Mutations in a nanobody designed against a DUF5679 domain-containing protein

Target, a DUF5679 domain-containing protein from the Microgenomates group: MFKNIIAPVQAWLLLQGRCVGCGKSLSKGIRKKGKEEDTVTCKTCGRIFIFDKNKKIYRRAPLITRG

Starting nanobody: QVQLQESGGGLVQPGGSLRLSCAASGSSFSFNFMGWYRQDPGKGRELVALINFFNDPTYAGSVKGRFTISRDNAKNTVYLEMSSLKPEDTAVYYCNAISMSGDTDGLPFWGQGTQVTVSS

Folding the sequences together gives this model.
């Protein structure tokens, strides 16, 4: 059986700009603009992501931000 | 008990086509993602295609334009239509399904694999 595939799948989805929970595009999410980073909430499942404006990549928000 | 069963593999000539199917049984819940991975002897595993519950697909660059993933949520079944097959597509293809809940890690399920061989 393959090793843990969840983290690689989530990384692959984030590179595509998609929610790691439901796969919907984060470009359609609720965006709260910041100076160097935006906070993006998936409208379908409510998961929260951070968009790094310099690198133009998404990551999952820290637990405290997802509260 | 969730079980995934692949079918449709086989031997095909370069340029040929195959349709893989994978049915999930033993689940009372839907999967957030279903997909296909492939593993070549002596090489690592490659994610080939992934599809969410809403039939939004994502493909590896090496198969884009040649492979089509789809799913039938009523049957808990995912398909991979493979066309313009090349020798480098030769691999064991594994069906995968992922259930995501809350903020925790997803729960993956795997099939046993089906061999696809592209050779003259």
């Amino acid at each position: 059986m393959f090793k843990n595939i969840i983290a690689p799948v989530q990384a692959w989805l984030l590179l595509q700009g998609r929610c790691v929970g439901c796969g919907k595009s984060l470009s359609k999410g609720i965006r709260k603009k910041g100076k160097e980073e935006d906070t993006v909430t998936c409208k379908t499942c409510g998961r929260i992501f951070i968009f790094d404006k310099n690198k133009k990549i998404y990551r999952r928000a820290p637990l405290i931000t997802r509260g | 008990q969730v079980q995934l069963q692949e079918s449709g593999g086989g031997l095909v000539q370069p340029g040929g086509s195959l349709r893989l199917s994978c049915a999930a049984s033993g689940s009372s819940f839907s999967f957030n993602f279903m997909g296909w991975y492939r593993q070549d002897p002596g090489k690592g595993r490659e994610l080939v295609a992934l599809i969410n519950f809403f039939n939004d697909p994502t493909y590896a660059g090496s198969v884009k334009g040649r492979f089509t993933i789809s799913r039938d949520n009523a049957k808990n079944t995912v398909y991979l239509e493979m066309s313009s097959l090349k020798p480098e597509d030769t691999a064991v293809y594994y069906c995968n399904a992922i259930s995501m809940s809350g903020d925790t890690d997803g729960l993956p399920f795997w099939g046993q694999g089906t061999q696809v061989t592209v050779s003259s």

The target site comprised a largely nonpolar helical face (I5, I6, V9, W12, L13), a loop from R18 to K24, and two strand arginines, R47 and R60. The starting binder met the helix with framework, CDR2 and CDR3 residues, the loop mainly with CDR1 and CDR2, and the strand arginines with CDR3. Residues are numbered sequentially along each chain, not by an antibody scheme. All structures and outcomes here are computed predictions, plausible but untested by experiment.

Each candidate was built from and compared with the reference, the best design up to that point. The first combined L50R and F54L in CDR2 with S101P in CDR3, and predicted binding was reduced. L50 had rested against target W12 and L13, and F54 against target K24 and T44. The candidate could not be placed reliably. A charge beside the nonpolar helix may have been unfavorable, but the mutations were not tested separately.

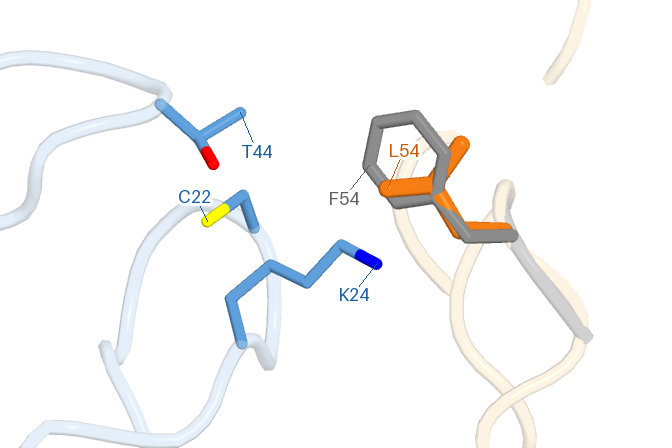
F54L overlaid on the reference pose near target C22, K24 and T44, with the old side chain gray, the new one orange and target residues blue. Here and below, any dashes link polar atoms that lie close in one sampled model; some don't hold up in repeat predictions, and the text doesn't count them.

F33M in CDR1, with L50T and N52I in CDR2, weakened the modelled interaction. F33 had spanned target L13 and the loop from V20 to G23, while N52 hydrogen-bonded to the backbone of target C22. No dependable pose emerged, although isoleucine cannot form that side-chain bond and threonine offers less nonpolar surface than leucine.

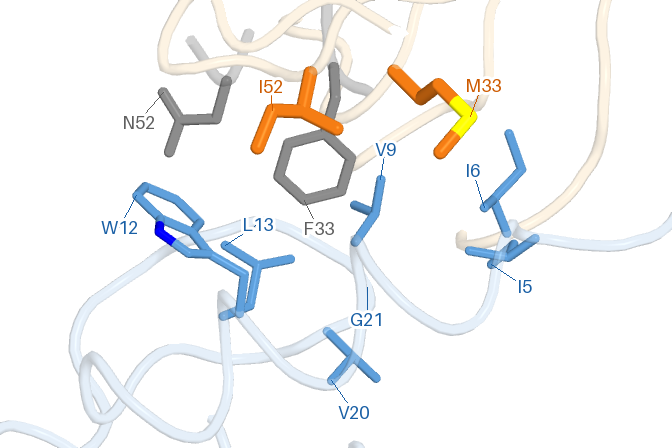
F33M and N52I, shown with target residues including W12, L13, V20 and G21.

With F33L and the CDR3 mutations S101T and L107M, the nanobody was less likely to bind, by the model. S101 and L107 had only grazed target R47 and I6, respectively, so losing the broad aromatic contact of F33 was a plausible cause. The new binding geometry was too uncertain to confirm this.

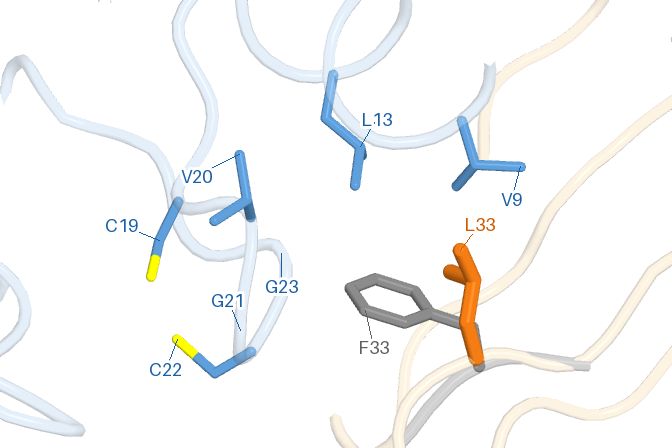
F33L overlaid on the reference pose beside target L13 and C19 to G23.

T58M in CDR2, together with S101G and P108D in CDR3, improved predicted binding, and all three were carried forward. T58 had contacted target W12 and Q16 and hydrogen-bonded to R18. Methionine gave up that bond but lay against all three residues and L13, suggesting that a longer nonpolar side chain suited this patch. G101 remained marginal to target R47, and D108 kept proline's contact with target I5 but not I6. The gain came despite binder P57 losing its backbone bond to target R18 and binder M100 leaving target G21.

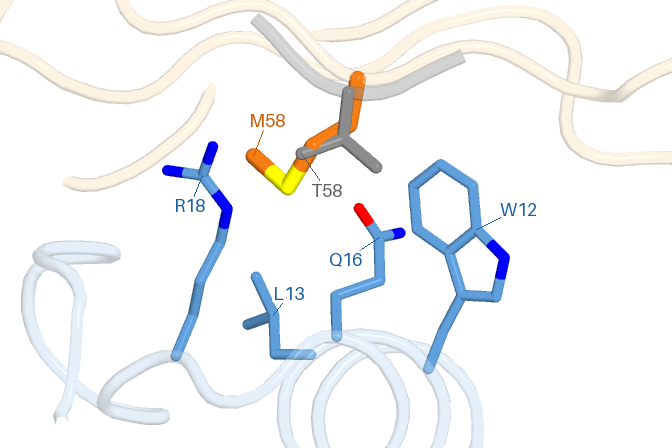
T58M beside target W12, L13, Q16 and R18.

A candidate carrying F33L, G101D and G106R showed greatly reduced predicted binding and had no reliable pose. The two CDR3 glycines had lain at the margins of target R47 and I6. F33L again removed the aromatic ring, and replacing the glycines may also have restricted the shape of CDR3.

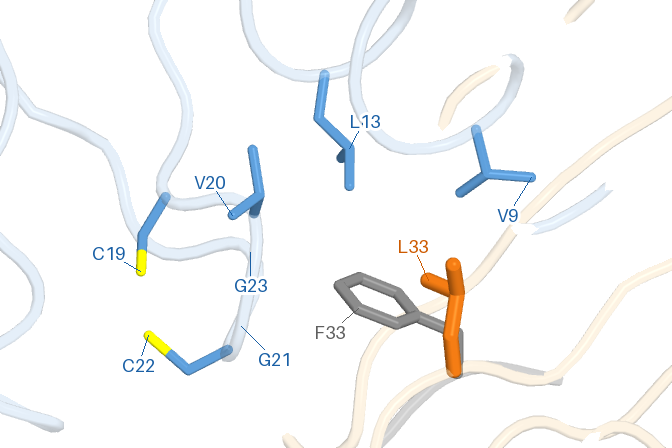
F33L superimposed on the reference pose, with target V9, L13 and C19 to G23.

F53K and Y59A in CDR2, with D103Y in CDR3, strengthened the modelled interaction and gave the new reference. D103 had formed a salt bridge with target R66. Tyrosine lost it but retained a backbone hydrogen bond to target R60 and contact with L63, while also lying against R60 and hydrogen-bonding to the A61 backbone. Binder G102 lost its backbone bond to target R47. Position 53 still had no steady contact and position 59 only brushed target W12, making tyrosine the likeliest contributor, though it was not isolated.

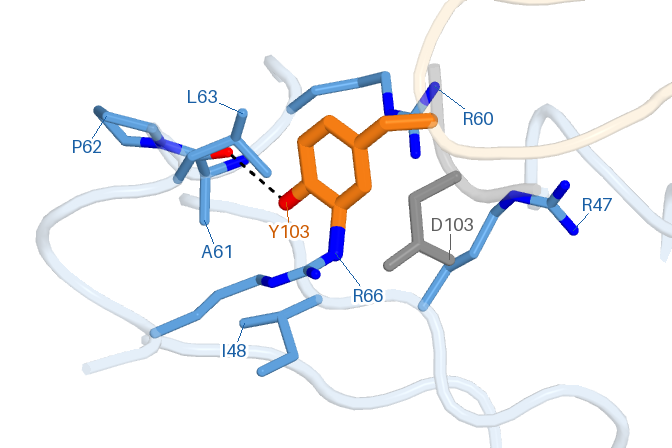
D103Y among target residues including R60, A61, L63 and R66.

Predicted binding fell with the CDR3 mutations Y103F, G106E and L107F. Lacking the hydroxyl, F103 kept only its contact with target L63. E106 gained contact with target I6, a hydrogen bond to Q10 and a salt bridge to R60, while F107 stayed peripheral. These gains apparently did not offset the losses at position 103 and the departure of binder I98, M100 and W110 from target I5, I6 and F2, respectively.

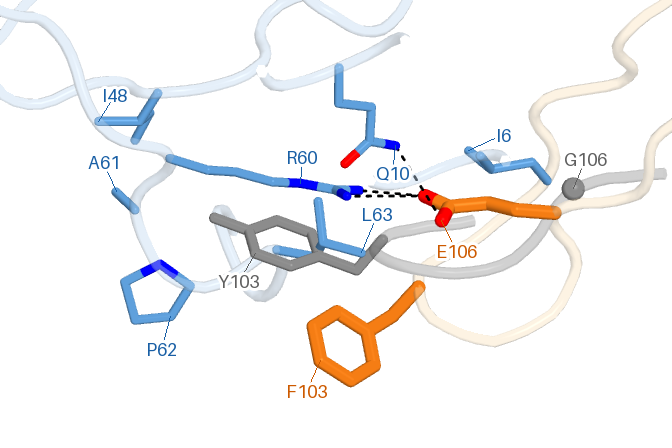
Y103F and G106E with target residues including I6, Q10, R60, A61 and L63.

The CDR2 combination L50H, D56F and A59L made the modelled interaction much weaker. It removed both the leucine facing target W12 and L13 and the aspartate paired with target K24, whereas A59 had contributed little contact. Either loss could have mattered, but the model gave no trustworthy arrangement to inspect.

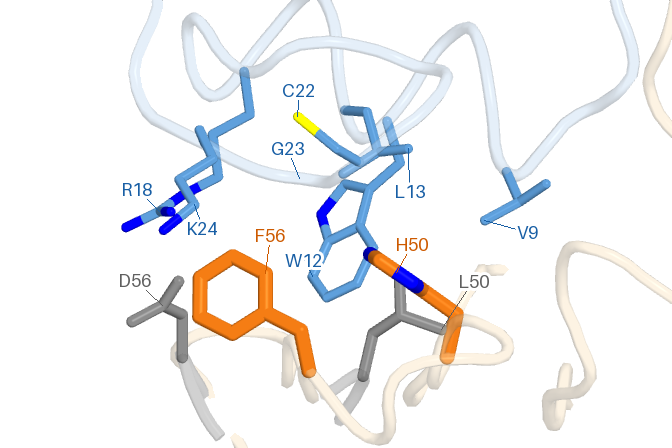
L50H and D56F with target residues including W12, L13, R18 and K24.

S99K alone, in CDR3, improved predicted binding and was retained. Neither serine nor lysine made a steady contact with the target, and binder F33 lost its contact with target V20. The contacts did not explain the improvement.

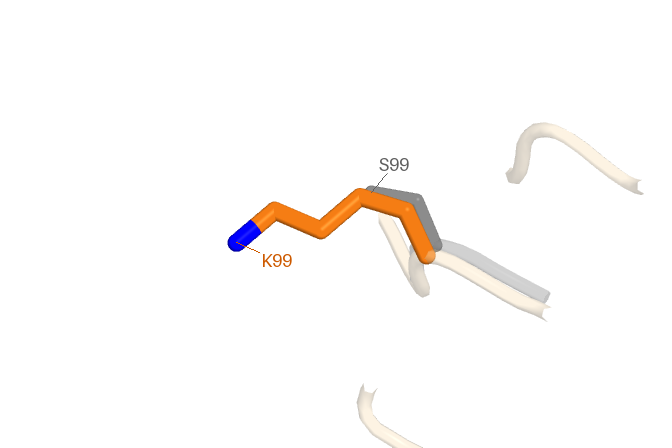
S99K, with no target residue near enough to be drawn.

G102R, T104D and L107V, all in CDR3, made the nanobody more likely to bind, by the model, and this candidate became the reference. T104 had only skirted the target, but D104 formed salt bridges with target R47 and R60 and a backbone hydrogen bond to Q10. A carboxylate between two arginines was a plausible source of the gain, though the mutations came together. R102 lost the backbone bond to target R47 that glycine had by then recovered, and V107 remained peripheral. Binder F33 regained target V20, while M100 left target G21 and Y103 lost its backbone bond to target R60.

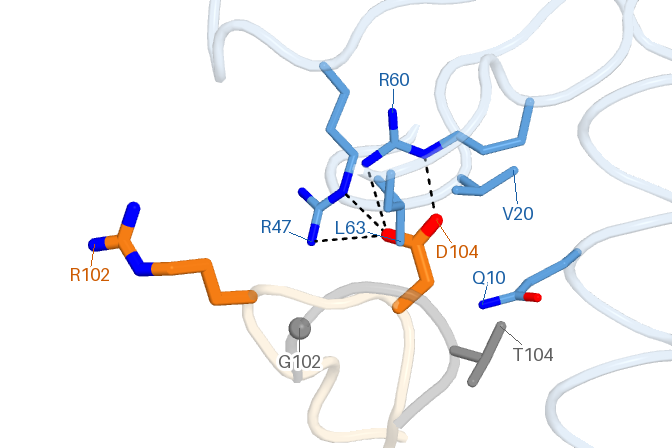
T104D and G102R near target Q10, V20, R47, R60 and L63.

L50N, A59G and D108N sharply reduced predicted binding. Where L50 had sat against target W12 and L13, the polar asparagine scarcely reached V9 and W12. Position 59 stayed marginal, N108 added target I6, and binder M100 regained target G21. The lost nonpolar contact at position 50 was the most evident explanation.

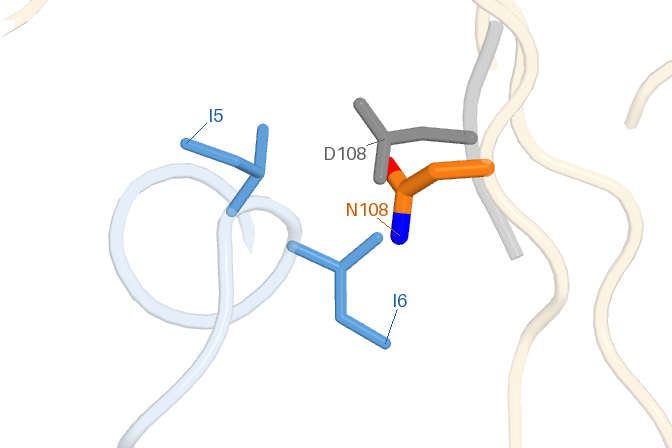
D108N beside target I5 and I6.

The single CDR1 mutation N32M weakened the modelled interaction. Asparagine had hydrogen-bonded to the backbone of target G21, and methionine found no steady partner. Binder D104 also lost its links to target Q10 and R47, and F33 left target V20, although M100 and R102 gained contacts. The short polar side chain probably helped hold the binder in register.

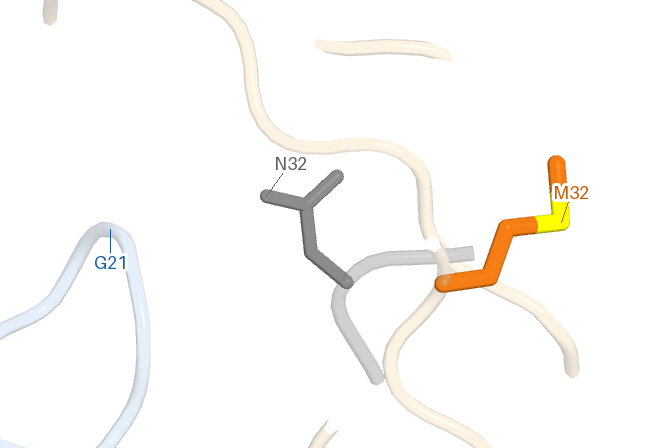
N32M beside target G21.

With F33Y, F54Y and D108S, binding became far less likely in the model. Y33 kept most of phenylalanine's contacts and added hydrogen bonds to the target backbone at C19, V20 and G23, and binder R102 gained a backbone bond to target R47. However, Y54 lost target T44 and S108 hardly reached target I5. Burying a hydroxyl can cost more than its hydrogen bonds return, but the contacts did not clearly account for so large a decline.

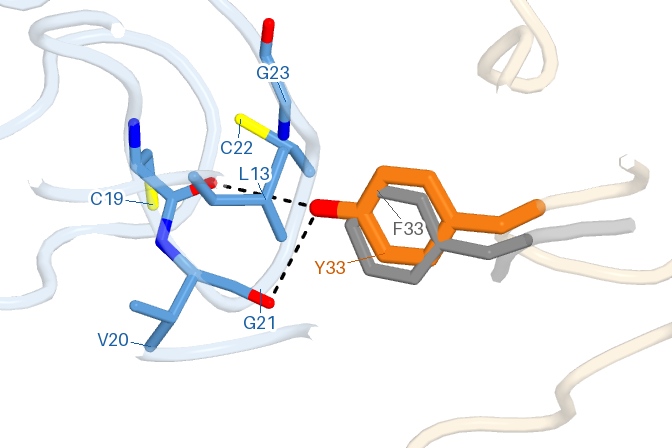
F33Y with target L13 and C19 to G23.

F33V, F54P and G101A greatly weakened the modelled interaction, leaving the pose unresolved. Both phenylalanines had covered parts of the target loop, and G101 had a backbone hydrogen bond to target R47 in the reference. The smaller replacements for the two rings probably could not cover the same surface.

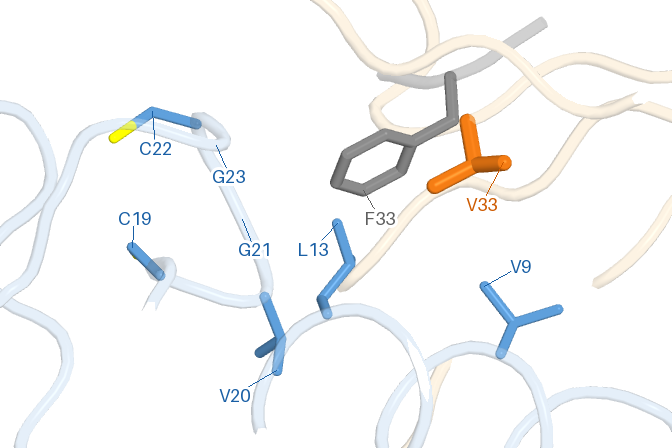
F33V with target V9, L13 and C19 to G23.

F29Y in CDR1, with N52S and the reversion A59Y, lowered predicted binding. Positions 29 and 59 made little or no contact before or after. Serine, perhaps too short, lost the hydrogen bond from N52 to the target C22 backbone. Binder D104 also lost its bonds to target Q10 and R47, and new contacts by F54, M100 and Y103 evidently did not compensate.

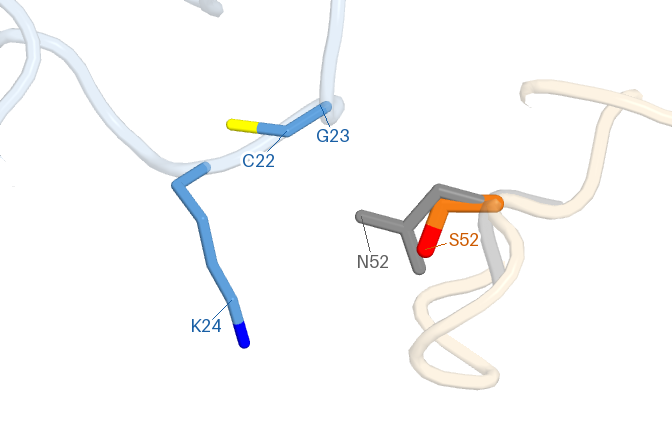
N52S near target C22, G23 and K24.

The modelled interaction got weaker with D56T, I98L and D104Q. Removing the two carboxylates eliminated the salt bridges to target K24, R47 and R60, and the neutral replacements made only glancing contacts. L98 in CDR3 added target I5 to I6 and V9, and other contacts appeared nearby, so lost charge pairing was the likelier cause.

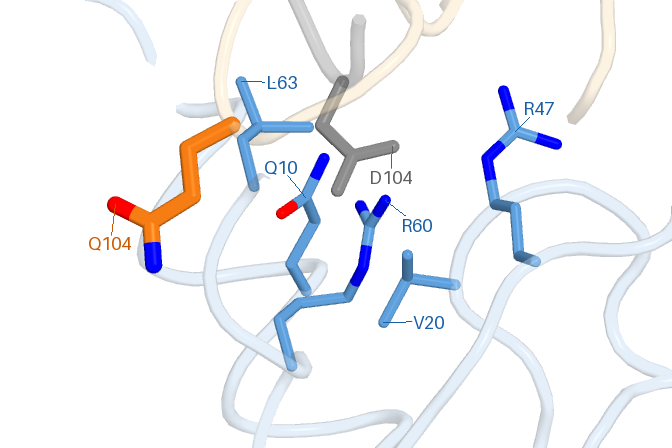
D104Q near target Q10, V20, R47, R60 and L63.

M100T on its own, in CDR3, reduced predicted binding. Methionine had contacted target I6, whereas threonine lay against target G21 and hydrogen-bonded to its backbone. Binder L47, L50 and P57 gained contacts, but D104 lost its bonds to target Q10 and R47, suggesting an unfavorable shift of CDR3.

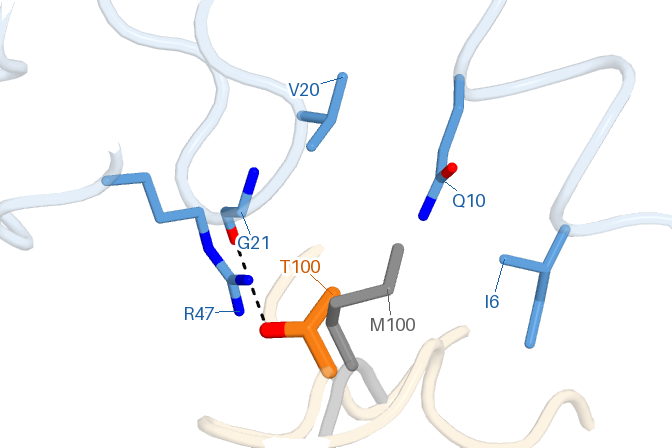
M100T with target I6, Q10, V20, G21 and R47.

The best design overall carried F53K, T58M, Y59A, S99K, S101G, G102R, D103Y, T104D, L107V and P108D. Its predicted binding was much improved over the start, and its interface was modelled with confidence.

Final nanobody: QVQLQESGGGLVQPGGSLRLSCAASGSSFSFNFMGWYRQDPGKGRELVALINKFNDPMAAGSVKGRFTISRDNAKNTVYLEMSSLKPEDTAVYYCNAIKMGRYDDGVDFWGQGTQVTVSS

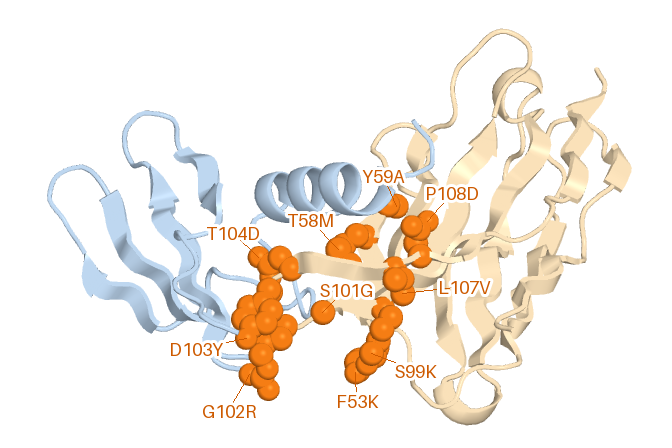
The final complex, with the target pale blue, the binder pale orange and side chains that differ from the start as orange spheres.

Taken together, the predictions favored nonpolar coverage of the target helix, with binder L47, L50 and M58 around W12, and Y37, I98, M100 and W110 along I5, I6 and V9. At the target loop they favored phenylalanine at binder positions 33 and 54, with asparagines at 32 and 52 to hydrogen-bond to the backbone. The target's basic residues were best matched by aspartates, binder D56 for K24 and D104 for R47 and R60, with binder Y103 beside target L63. Lysine at position 99 was also favored, for no reason evident from the contacts.

The predictions disfavored every candidate that replaced F33 or F54, put a polar residue at position 50, or removed those asparagines or aspartates, although most of this evidence came from combined mutations. Single mutations supported keeping N32 and M100. Added hydrogen bonds did not ensure better predicted binding, particularly when nonpolar contacts or the charge pairing of D104 were lost along the way.